User: The target is magnetosome protein MamB from Magnetospira sp.

Target sequence: MGSSHHHHHHSSGLVPRGSHMNDVLVDAYNIAKDSQHVHGVHYIRGRNVGEDVHLDINIYVDADLKVFESDLVADAIRRKIEAEVDHVRDVHVGVTPVRIAA

Starting minibinder: MANRLLSDEERREYKRRNAEGMEIIREAFRARGVTLEQVYRMSPEEREALYNSLPPEVRAMLQ

In silico complex, binder last:
Amino acid sequence: MGSSHHHHHHSSGLVPRGSHMNDVLVDAYNIAKDSQHVHGVHYIRGRNVGEDVHLDINIYVDADLKVFESDLVADAIRRKIEAEVDHVRDVHVGVTPVRIAA
Amino acid sequence: MANRLLSDEERREYKRRNAEGMEIIREAFRARGVTLEQVYRMSPEEREALYNSLPPEVRAMLQ
Repeated sequence: MGSSHHHHHHSSGLVPRGSHMNDVLVDAYNIAKDSQHVHGVHYIRGRNVGEDVHLDINIYVDADLKVFESDLVADAIRRKIEAEVDHVRDVHVGVTPVRIAA
Repeated sequence: MANRLLSDEERREYKRRNAEGMEIIREAFRARGVTLEQVYRMSPEEREALYNSLPPEVRAMLQ
């Protein structure tokens, strides 16, 4: 939607009335993609639960990271999302290993 | 030059090695009186001090 003021913010029914889904997904995506050791966002899924969004996010990490380092990265992202994104609850951050191009 | 996904076999081995390694690491932390959650909240300096206190083989898994 960029900065377009009116022509696309009226998109049909993709977001239920009262939903915070789009804002949560954008904010969580930006946190994850900018985090240390993240080589992209594999997927992000949200589920409306009352007024909140339950979030499942999966990031690409270097398959050669030490096992605890990938755990630290996932935990750091989860905590940052929980601290900074309104209307989010039950954040899960998973990892998908990739081989980094030489 | 793009990154590549692991094959199914590589992914299974990655998961197995990570699960095994995390179990070893958790036990080593427990022997020092700390949980994983406590380690997550440590500063980098505190984590470094903890790591340096561990048996060399465990330290190699972390550093």

Advisor: All structures and effects on binding here are computational predictions, untested by experiment.

User: What does Tyr40→Arg do? This tyrosine in the binder's second helix touches the target's Phe68, Leu72 and Asp75 and hydrogen-bonds to Asp71.

Advisor: The calculation favors it, so this mutant becomes the parent sequence. Arg40 gives up Phe68 but keeps Leu72 and Asp75 and forms a salt bridge with Asp71. A positive charge probably suits this acidic patch.

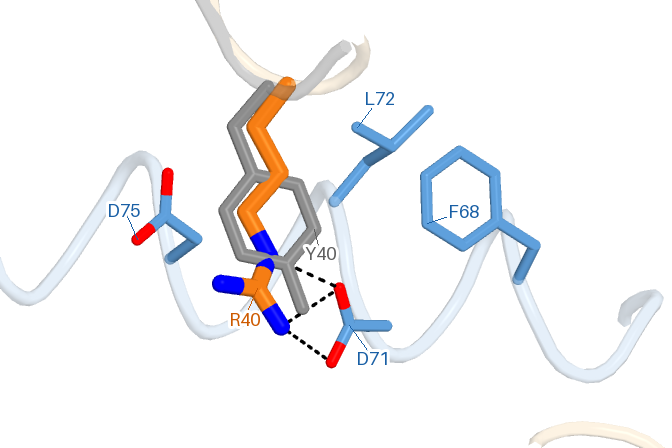
Tyr40→Arg beside Phe68, Asp71, Leu72 and Asp75, with the old side chain gray, the new one orange and target residues blue. Each close-up shows one of several predicted models, with close polar atoms joined by dashes; the text follows the consensus of the predictions, so the two can differ.

User: And Leu6→Asn? This loop leucine rests against the target's Ala63, Pro97 and Arg99.

Advisor: It is strongly disfavored, and the model can no longer place the binder reliably. A small polar amide probably cannot replace leucine's hydrophobic packing.

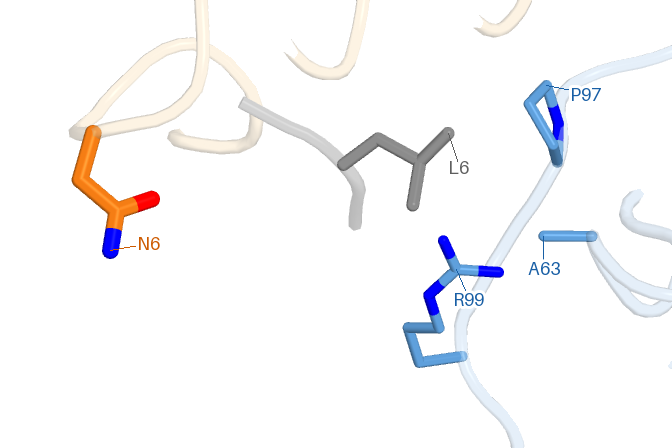
Leu6→Asn, overlaid on the parent's pose, near the target's Ala63, Pro97 and Arg99.

User: Val39, in the second helix, contacts the target's Phe68. What about Val39→Met?

Advisor: The calculation heavily disfavors it. Met39 still touches Phe68, and the binder's Ile25 joins it, but Phe29 and Leu62 lose that ring, and Ala60 loses its backbone hydrogen bond to the target's Lys66. The longer side chain seems to disturb the fit around Phe68.

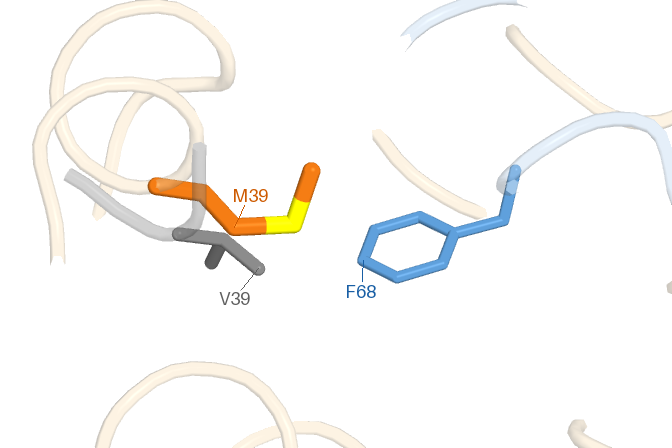
Val39→Met beside the target's Phe68.

User: Take Leu5→Pro with Tyr14→Trp. Leu5 touches the target's Tyr60, while Tyr14, in the first helix, lies against Ala63 and Pro97.

Advisor: The pair is favored, and both edits enter the parent sequence. Trp14 keeps those contacts and hydrogen-bonds to the Ala63 backbone, while Pro5 has no lasting target contact. The binder's Leu6 gains Val98 and its Tyr51 gains Phe68, though Asn3 loses a hydrogen bond to Ala101. The indole may help, but neither edit can be credited alone.

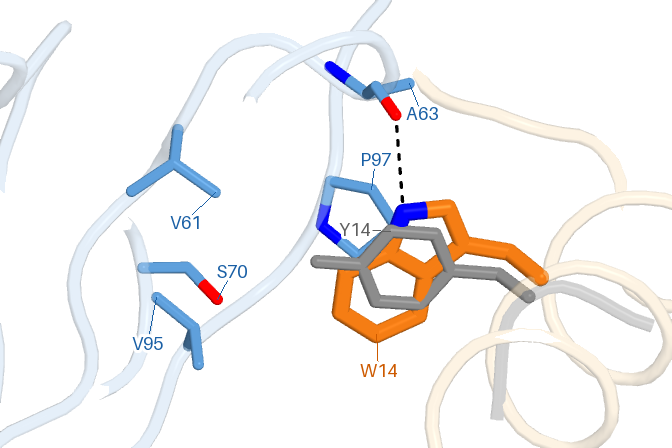
Tyr14→Trp near the target's Ala63, Val95 and Pro97.

User: How about Arg40→Lys with Pro44→Tyr? Arg40 pairs with the target's Asp71, and Pro44, in the third helix, makes no consistent contact.

Advisor: This mutant is disfavored. Lys40 touches Phe68, Asp71, Leu72 and Asp75 without forming the salt bridge, Tyr44 finds no stable partner, and the binder's Tyr51 leaves Phe68. Losing the bridge is a plausible cause, though replacing the proline could also matter.

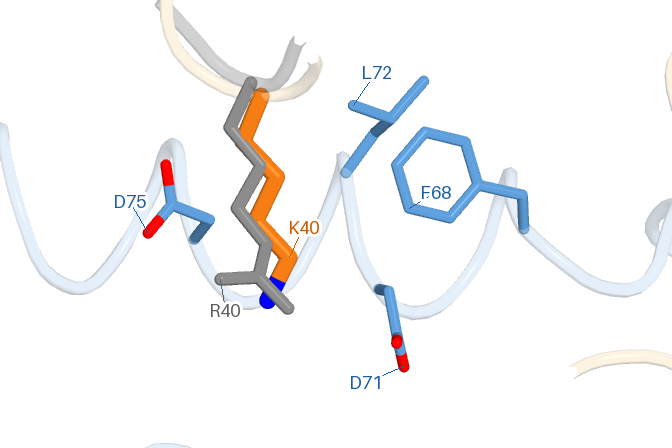
Arg40→Lys beside the target's Phe68, Asp71, Leu72 and Asp75.

User: Asn3, in the binder's opening loop, touches the target's Val98 and Ile100. What happens with Asn3→Tyr?

Advisor: The calculation is indifferent, so the parent sequence stays. Tyr3 adds a hydrogen bond to the target's His39 and contact with Arg99, while the binder's first two residues engage Ile100 and Ala101. Extra contacts at this possibly flexible end seem to count for little.

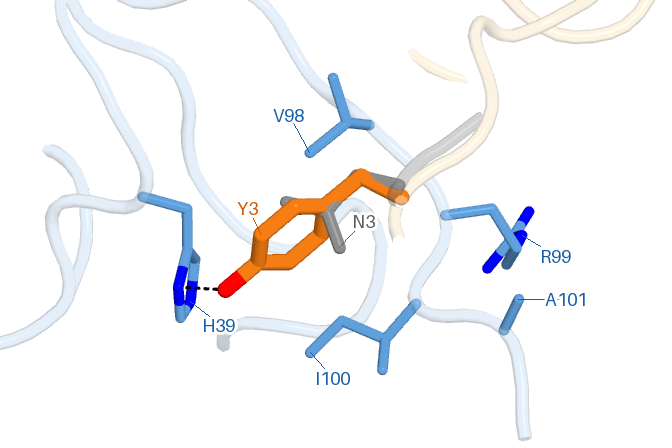
Asn3→Tyr near the target's His39, Val98, Arg99 and Ile100.

User: What about Val39→Trp, at the valine touching the target's Phe68?

Advisor: It is disfavored by a wide margin. Trp39 reaches both Phe68 and Leu72, while the binder's Arg40 and Arg47 lose Leu72. New polar links elsewhere, including one from the binder's Glu10 to Arg99, do not compensate. As with methionine, the site appears too tight for added bulk.

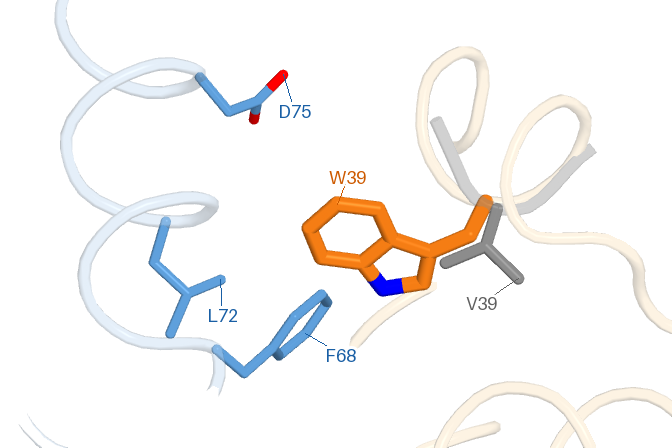
Val39→Trp near the target's Phe68, Leu72 and Asp75, with the old binder overlaid on the new pose.

User: Met61, in the fourth helix, only grazes the target's Lys66. Does Met61→Leu matter?

Advisor: The prediction hardly moves, and the edit is not kept. Leu61 brushes Lys66 and Val67, and the binder's Arg17 gains a hydrogen bond to the Ala63 backbone. Either hydrophobic residue seems adequate at this fringe.

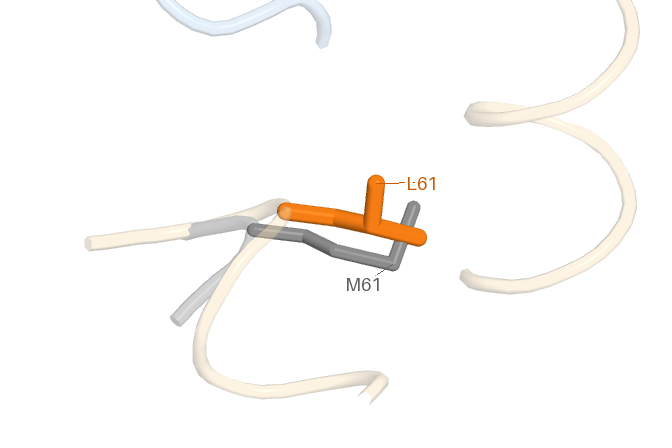
Met61→Leu, with no target residue close enough to be drawn.

User: And Ala2→Pro, where the binder's loop just brushes the target's Ala101?

Advisor: It is neither favored nor disfavored, leaving the parent sequence as it is. Pro2 makes the same faint contact, so stiffening this tip apparently offers little.

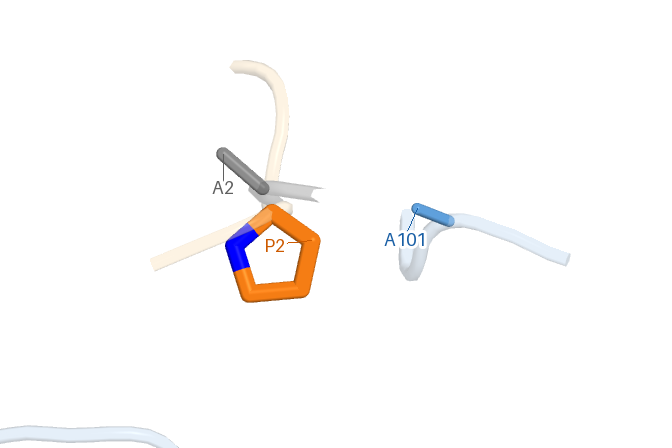
Ala2→Pro beside the target's Ala101.

User: Phe29, in the first helix, sits against the target's Phe68. What does Phe29→Tyr do?

Advisor: The calculation strongly disfavors it. Tyr29 keeps Phe68 and the binder's Ile25 gains it, but Tyr51 and Leu62 lose it, and Ala60's hydrogen bond to the target's Lys66 goes. The added hydroxyl probably fits poorly in this close hydrophobic cluster.

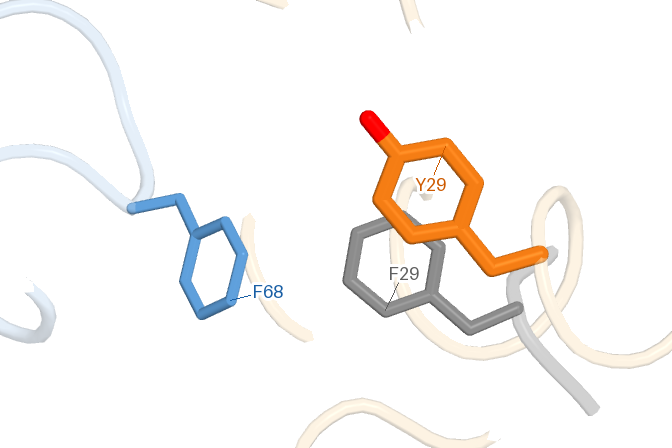
Phe29→Tyr beside the target's Phe68.

User: Consider Arg40→Met with Leu62→Phe. Arg40 bridges to the target's Asp71, and Leu62, in the fourth helix, contacts Phe68.

Advisor: Together they are heavily disfavored, and no dependable binding arrangement emerges. Methionine cannot form the salt bridge, and phenylalanine may crowd Phe68. Either edit or both could be responsible.

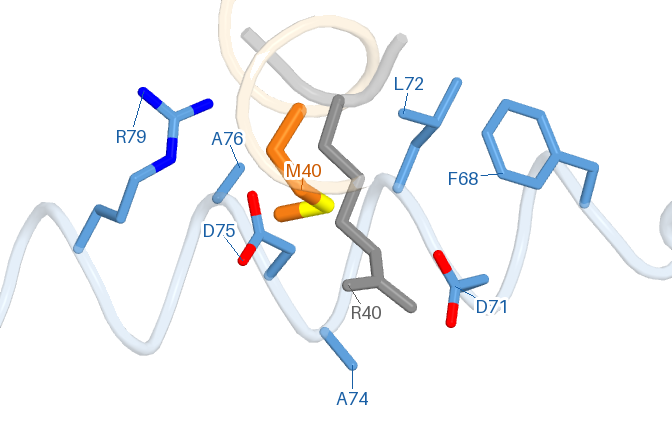
Arg40→Met, overlaid on the parent's pose, near the target's Phe68, Asp71, Leu72 and Asp75.

User: What of Asn3→Met, at the asparagine beside the target's Val98 and Ile100?

Advisor: It comes out level with the parent sequence and is set aside. Met3 keeps Val98 and trades Ile100 for Tyr60, while the binder's Ala2 hydrogen-bonds to Ala101 and its Glu10 pairs with Arg99. The loop seems to accommodate different chemistries equally well.

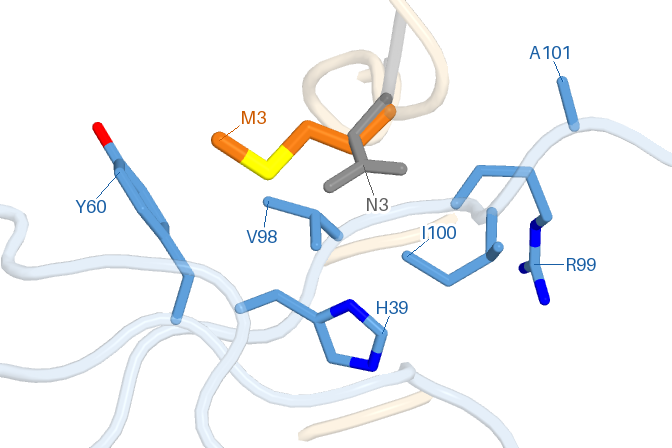
Asn3→Met near the target's Tyr60, Val98 and Ile100.

User: Leu6 now touches the target's Ala63, Pro97, Val98 and Arg99. How does Leu6→Lys fare?

Advisor: It is sharply disfavored, with the binder's position left uncertain. Like asparagine, lysine puts a polar group where hydrophobic packing seems needed, and its charge may also repel Arg99.

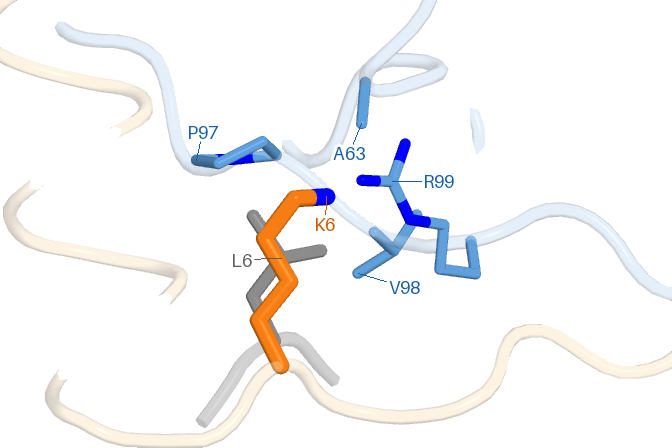
Leu6→Lys, overlaid on the parent's pose, near the target's Ala63, Pro97, Val98 and Arg99.

User: Gly21, in the first helix, lightly touches the target's Val67. What about Gly21→Glu?

Advisor: This mutant is favored by the calculation and becomes the parent sequence. Glu21 still only skims Val67, and the binder's Tyr51 loses Phe68, so contacts do not explain the gain. Replacing glycine may steady the helix.

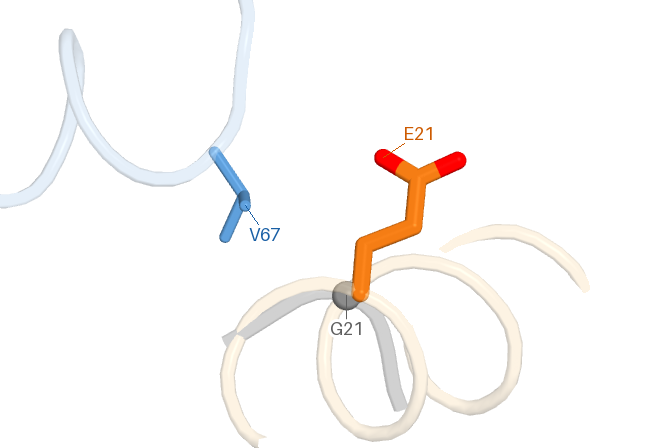
Gly21→Glu beside the target's Val67.

User: And Arg11→Lys with Trp14→Tyr? Arg11 grazes the target's Val95, Thr96 and Pro97. Trp14 touches Ala63, Val95 and Pro97 and hydrogen-bonds to the Ala63 backbone.

Advisor: The calculation sees little difference, so neither is adopted. Lys11 makes no persistent contact, and Tyr14 keeps Ala63 and Pro97 without Val95 or the hydrogen bond. Either ring may suffice, which cautions against crediting tryptophan for the earlier gain.

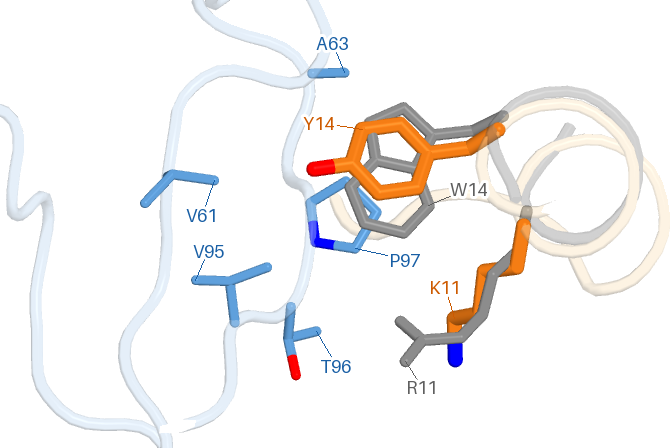
Trp14→Tyr and Arg11→Lys near the target's Ala63, Val95, Thr96 and Pro97.

User: What does Asn3→Asp do? Here Asn3 touches the target's Val98 and Ile100 and hydrogen-bonds to the Ala101 backbone.

Advisor: The effect is neutral, and Asn3 stays. Asp3 keeps both contacts but drops the hydrogen bond, again suggesting a tolerant position.

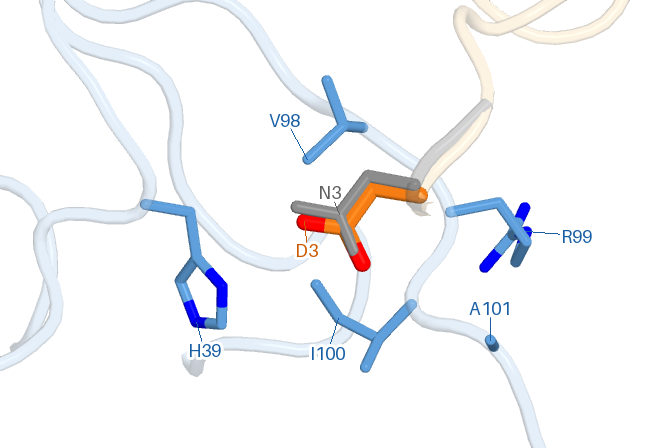
Asn3→Asp near the target's Val98, Ile100 and Ala101.

User: Which design is best overall?

Advisor: The one carrying Leu5→Pro, Tyr14→Trp, Gly21→Glu and Tyr40→Arg. The calculation greatly favors it over the start and predicts its interface confidently.

Final sequence: MANRPLSDEERREWKRRNAEEMEIIREAFRARGVTLEQVRRMSPEEREALYNSLPPEVRAMLQ

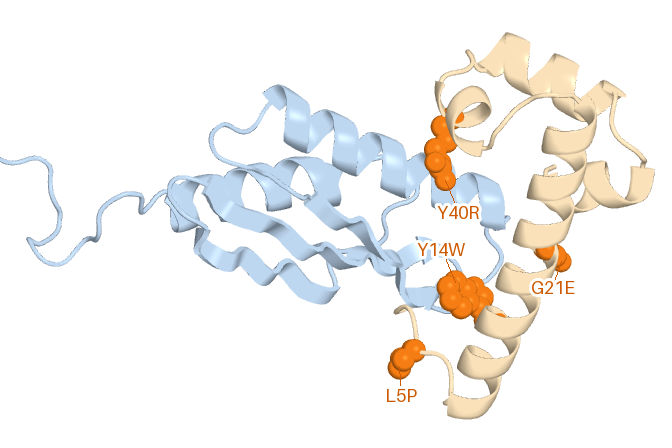
The final complex, with the target pale blue, the binder pale orange and side chains that differ from the start as orange spheres.

User: What does this target want from a binder?

Advisor: The predictions favor a snug hydrophobic cradle for the target's Phe68, built from the binder's Met22, Phe29, Leu36, Val39 and Leu62. Beside it, they favor arginine at binder position 40, pairing with the target's Asp71.

At the target's Ala63 and Pro97, they favor leucine at binder position 6 and accept tryptophan or tyrosine at 14. Glutamate is preferred to glycine at 21, while positions 2, 3 and 61 tolerate the changes tried.

The things to avoid, by these predictions, are polar or charged residues at 6, extra bulk at 39, a hydroxyl at 29 and probably losing the salt bridge at 40.